Fitting a minibinder to a bacterial DUF3168 protein

A binder for this site on a bacterial DUF3168 domain-containing protein has two kinds of chemistry to satisfy. Aromatic and aliphatic side chains offer greasy surface to cover, but they lie among glutamates, lysines and asparagines, which need new partners if they lose their water.

The target sequence: MIDVTLNIANQLAEIVPDAIIYREQQEQSFEEPSFYIYEIQSNSKDELMDYQMRSHLYCVVWFPDSSLDDPGVKEQCENMRQKLLDEFSFIDGLQVKVLNKEAKINENTLNLTFKIRYRVTKPQENNQLKELQTNGGLKNG

The starting design, a helical minibinder of 74 residues: HLNLKGKTLKELKKIMRFLYAMSRANPERVEKLLALFEEAAKKLPDEADRKELERILASHRKDHPEFVKEVASQ

All structures and binding changes here are computed, not measured in the lab. Each round makes one swap in the template, the best binder so far.

Round one is Asp63Ser, in the binder's third helix. Modelled with the target, this variant is seemingly a far weaker binder. Asp63 hydrogen-bonds to the target's Asn106, which a shorter, uncharged serine may hold less well. The variant has no reliable placement in which to check that.

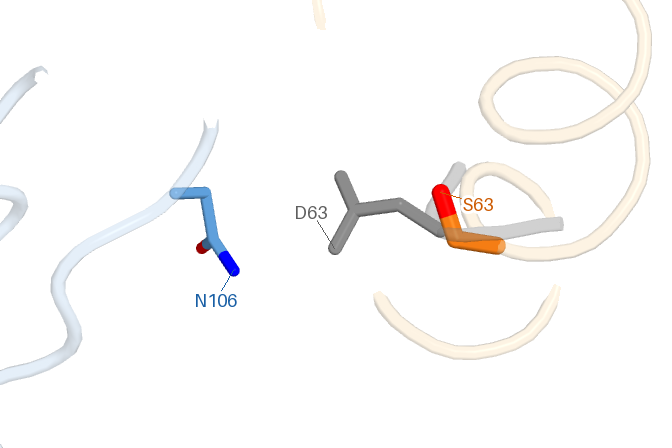
Asp63Ser beside the target's Asn106, with the old side chain gray, the new one orange and target residues blue. Each close-up shows one of several predicted models, with close polar atoms joined by dashes; the discussion ignores those that don't recur across predictions.

With Phe67Ile, one turn along, the predicted complex is likely much looser than with the template. Phe67 rests against the target's Thr113, while the isoleucine variant cannot be placed with confidence. A branched side chain may be a poor substitute for a broad ring against this strand.

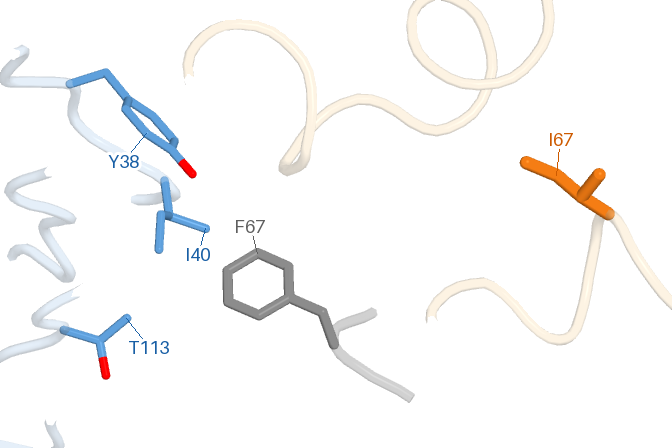
Phe67Ile, laid onto the earlier design's pose, with the target's Tyr38, Ile40 and Thr113.

Next is Arg24Ser, in the first helix, which the model says likely diminishes binding sharply. Arg24 only grazes the target's Tyr38 and Asn111, yet with serine the binder's position becomes uncertain. Such light contacts do not explain the loss.

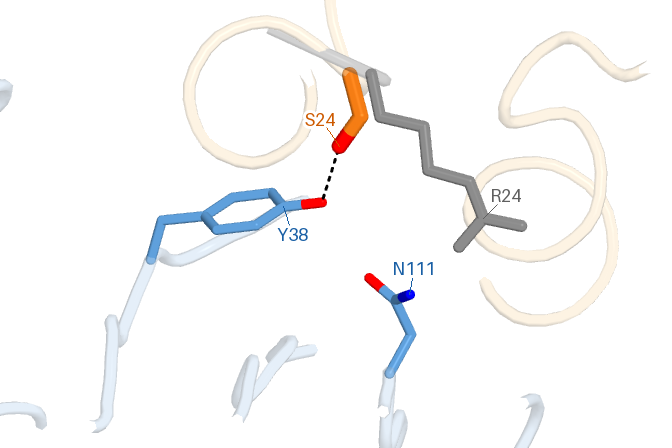
Arg24Ser with the target's Tyr38 and Asn111.

The Arg29Pro variant, altered in the second helix, also seems a far weaker binder when modelled. Arg29 just brushes the target's Gln25, and no dependable complex emerges with proline. Proline lacks a backbone amide hydrogen, so it may disturb the helix itself.

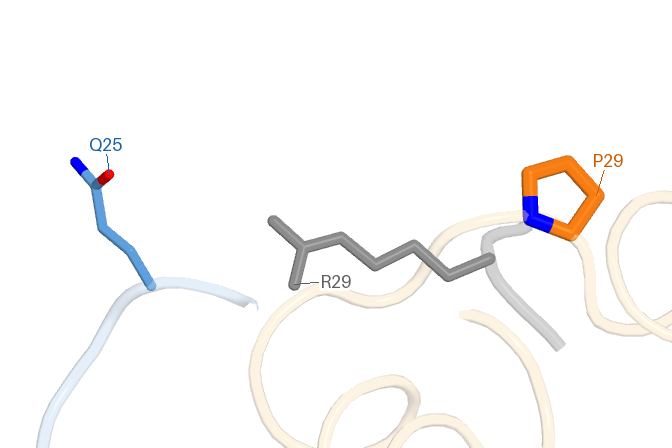
Arg29Pro with the target's Gln25.

With His60Asn, in the third helix, the computed complex is likely tighter than with the template. Histidine leans on the target's Glu107, whereas asparagine hydrogen-bonds to the neighboring Asn106, suggesting that a small amide suits this polar spot. Nearby, the target's Lys104 switches its salt bridge from the binder's Glu70 to Asp63, and also ends up near the binder's similarly charged Arg24. His60Asn joins the template.

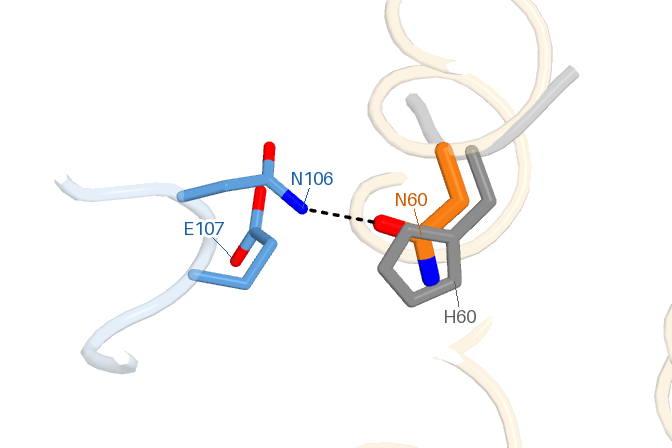
His60Asn with the target's Asn106 and Glu107.

Gln74Asn, at the binder's tail, is predicted to cut binding severely. Glutamine touches the target's Leu57 and makes a backbone hydrogen bond with its Lys115. Asparagine keeps the amide but is one carbon shorter, and the variant finds no convincing position. Reach may matter here.

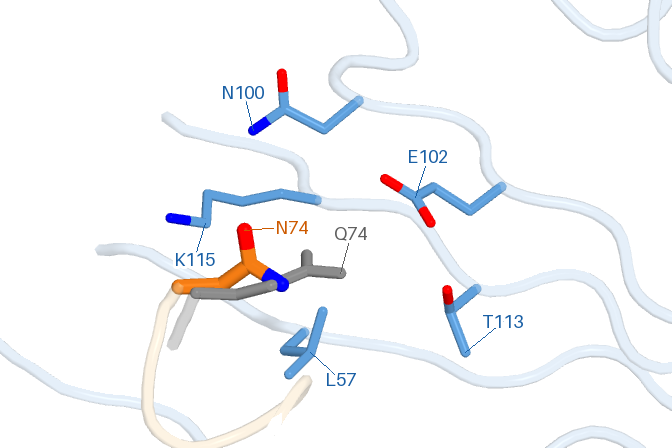
Gln74Asn with the target's Leu57, Thr113 and Lys115.

Round seven makes Phe18His in the first helix, and the modelled variant is seemingly a far stronger binder. Phenylalanine sits against the target's Phe30 and Phe63. Histidine keeps both contacts while also touching and hydrogen-bonding to the target's Glu32, so a polar ring appears to suit this boundary between aromatic and acidic surface. The target's Phe30 gains further partners, as the binder's Lys14 hydrogen-bonds to its backbone and Ile15 and Leu19 close against it. Phe18His is carried forward.

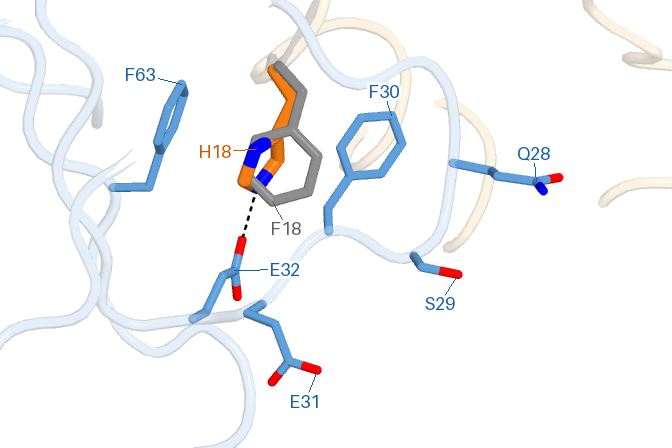
Phe18His with the target's Phe30, Glu32 and Phe63.

With Arg24Leu, the predicted complex is likely far looser than with this new template. Arg24 lies near the target's Lys104, so removing a positive charge might seem helpful, but the leucine variant has no trustworthy placement. The contacts leave this unexplained.

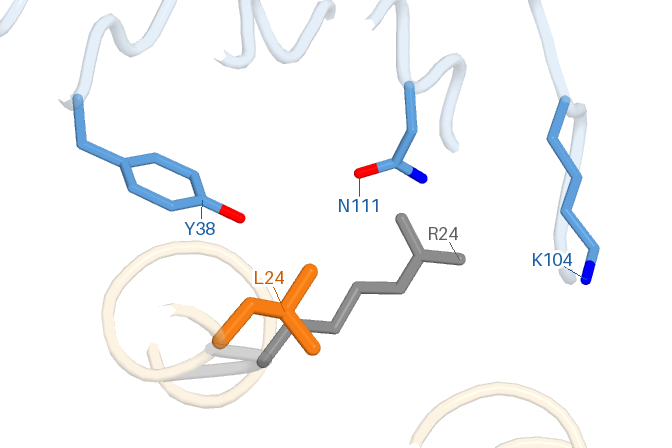
Arg24Leu with the target's Tyr38, Lys104 and Asn111.

Arg24Ser then returns on the updated template, and by the model's account it again likely diminishes binding greatly. It too removes the charge near the target's Lys104 and leaves the binder's position unresolved. Neither a greasy side chain nor a small polar one appears to replace this arginine.

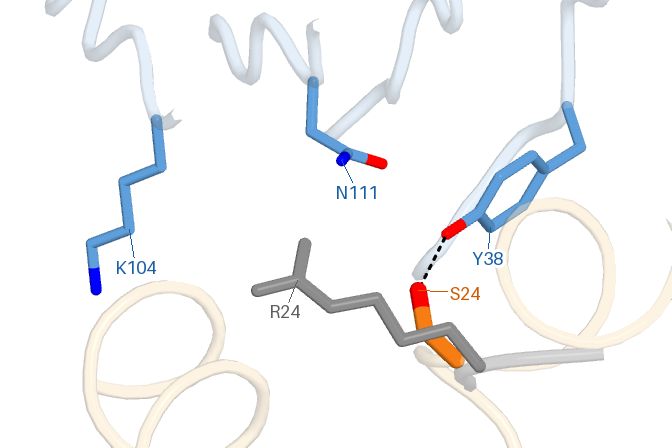
Arg24Ser with the target's Tyr38, Lys104 and Asn111.

Round ten is Arg17Leu, in the first helix, and in the model it seems a much weaker binder. Arginine forms a salt bridge with the target's Glu32, while leucine lies against the target's Glu107 instead. The binder's Lys14, Ala25 and Ser59 also lose contacts. A hydrocarbon probably serves these acidic loops poorly.

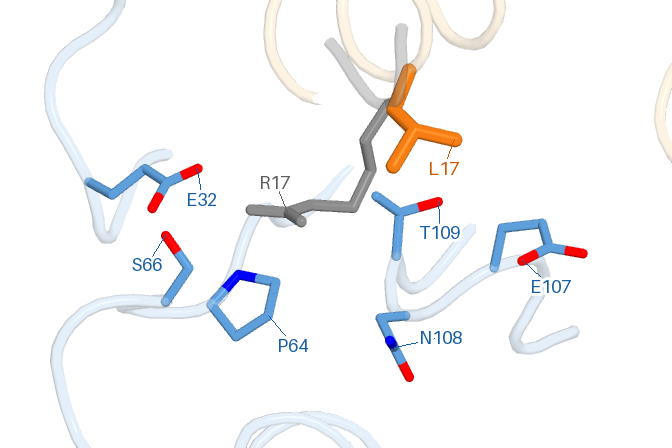
Arg17Leu with the target's Glu32, Ser66 and Glu107.

With Glu70Phe, in the third helix, the modelled complex is likely tighter than with the template. Glu70 sits near the target's Glu102, acid against acid. Phenylalanine instead nestles against the target's Glu102 and Thr113, and the binder's Glu66 gains a salt bridge to the target's Lys104. Trading repulsion for packing plausibly explains the gain, and the swap is kept.

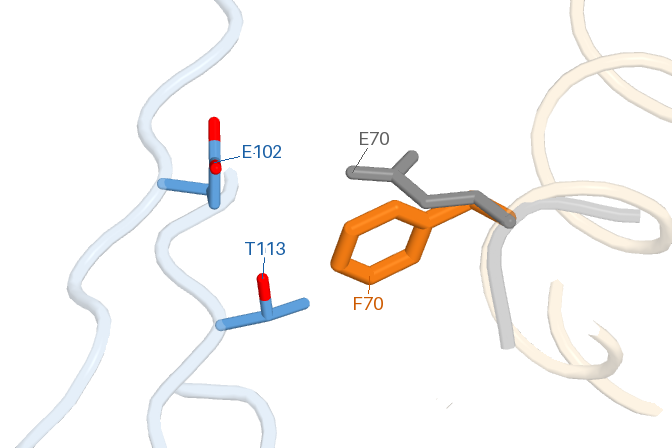
Glu70Phe with the target's Glu102 and Thr113.

Ala21Leu, in the first helix, is expected to weaken binding a great deal. Alanine touches the target's Phe63, and leucine reaches its Val61 and Thr109 as well. Around it, the binder's Arg17 and Arg24 exchange packing for hydrogen bonds, and its Met22 loses the target's Gln26. The extra bulk may push a close-fitting helix out of position, even as it makes new contacts.

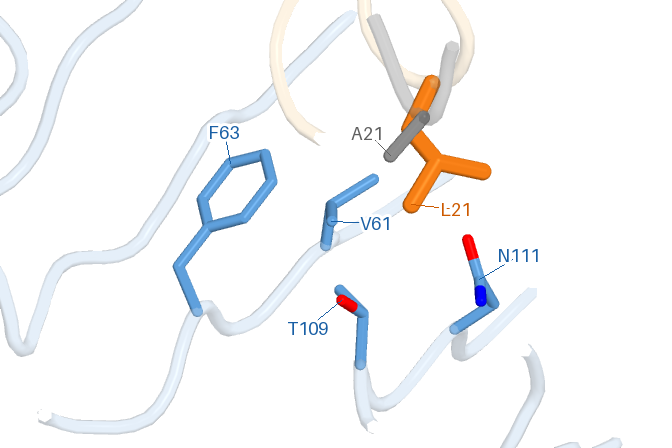
Ala21Leu with the target's Val61, Phe63 and Thr109.

The His18Asn variant, modelled on the target, is seemingly a weaker binder. Asparagine still hydrogen-bonds to the target's Glu32 and touches its Phe30 and Phe63. However, packing against Glu32 goes, and the binder's Lys14, Ile15 and Leu19 lose the contacts that arrived with histidine. The hydrogen bond alone appears insufficient.

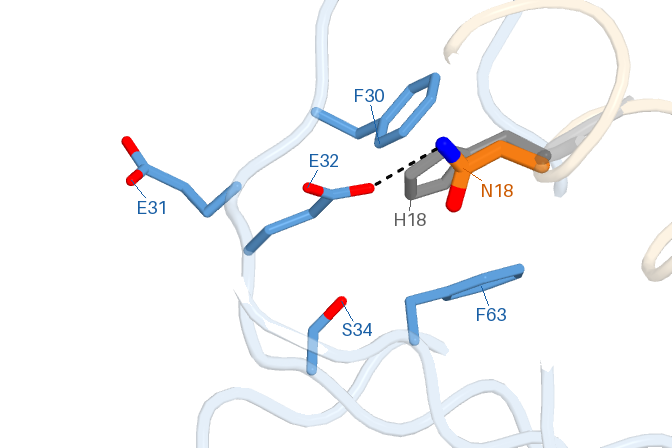
His18Asn with the target's Phe30, Glu32 and Phe63.

With His18Phe, which restores the starting residue, the predicted complex is likely looser than with the template. The ring meets the target's Gln26, Phe30 and Phe63 but cannot hydrogen-bond to its Glu32, and the same neighboring contacts disappear. Together, these swaps suggest that the position needs both a ring and a polar group.

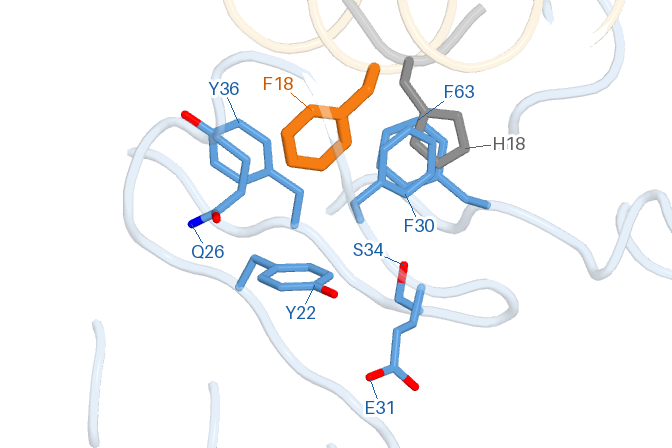
His18Phe with the target's Gln26, Phe30 and Phe63.

According to the model, Arg17Val likely diminishes binding steeply. In this template, arginine pairs with the target's Glu32, hydrogen-bonds to its Ser66 and touches its Asn108. Valine merely skims the target's Phe63, Glu107 and Thr109. As with leucine, lost charge and reach are the probable cause.

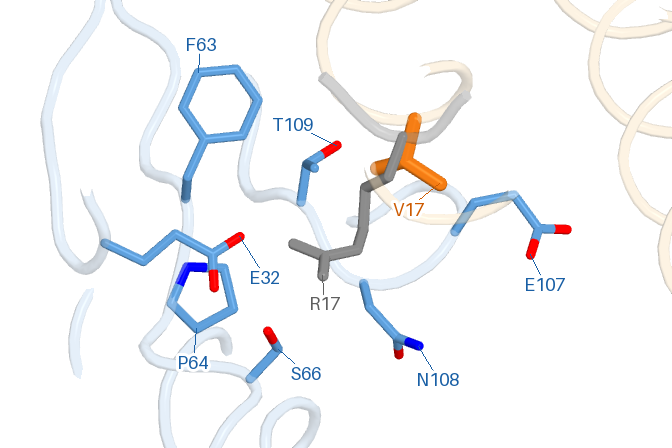
Arg17Val with the target's Glu32, Ser66 and Asn108.

Leu19Pro, in the first helix, gives what seems in the model a far weaker binder. Leucine lies against the target's Phe30, and the proline variant settles into no clear binding position. Besides removing that side chain, proline may kink a helix that supplies much of the interface.

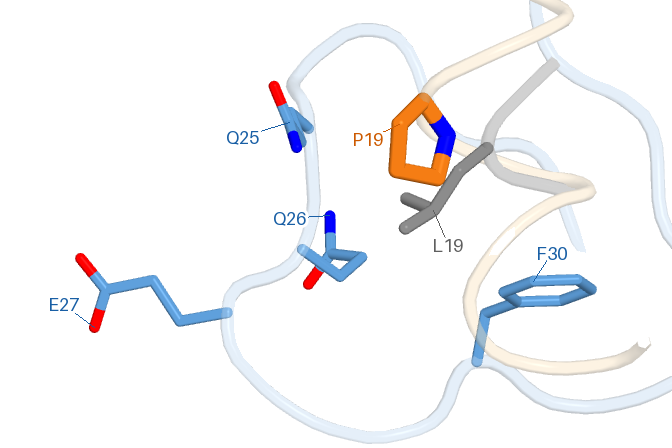
Leu19Pro with the target's Gln25, Gln26, Glu27 and Phe30.

The best design of the series carries His60Asn, Phe18His and Glu70Phe. Its interface is modelled with confidence, and it is predicted to bind far better than the start.

Its sequence: HLNLKGKTLKELKKIMRHLYAMSRANPERVEKLLALFEEAAKKLPDEADRKELERILASNRKDHPEFVKFVASQ

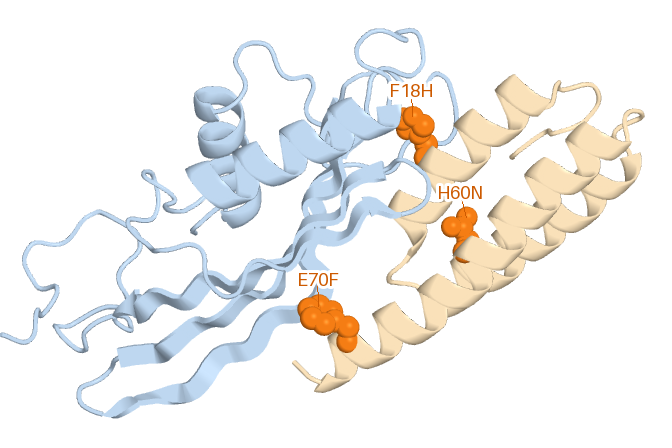
The whole final complex, with the target pale blue, the binder pale orange and the side chains that differ from the start as orange spheres.

On the binder's first helix, the predictions favor close packing around the target's Phe30 and Phe63, with polar partners for its Glu32. That means a long, positive arginine at binder position 17, a hydrogen-bonding ring at 18 and a small side chain at 21, supported by the greasy Ile15, Leu19 and Met22. They also favor keeping Arg24, for reasons the contacts leave open.

Along the third helix and tail, they favor asparagine at 60 and aspartate at 63 to meet the target's Asn106 and Lys104, aromatic rings at 67 and 70 over its Thr113, and the full length of glutamine at 74. They count against an acid facing the target's Glu102, aliphatic replacements for the binder's Arg17 or Arg24, added bulk at 21, and proline within the helices.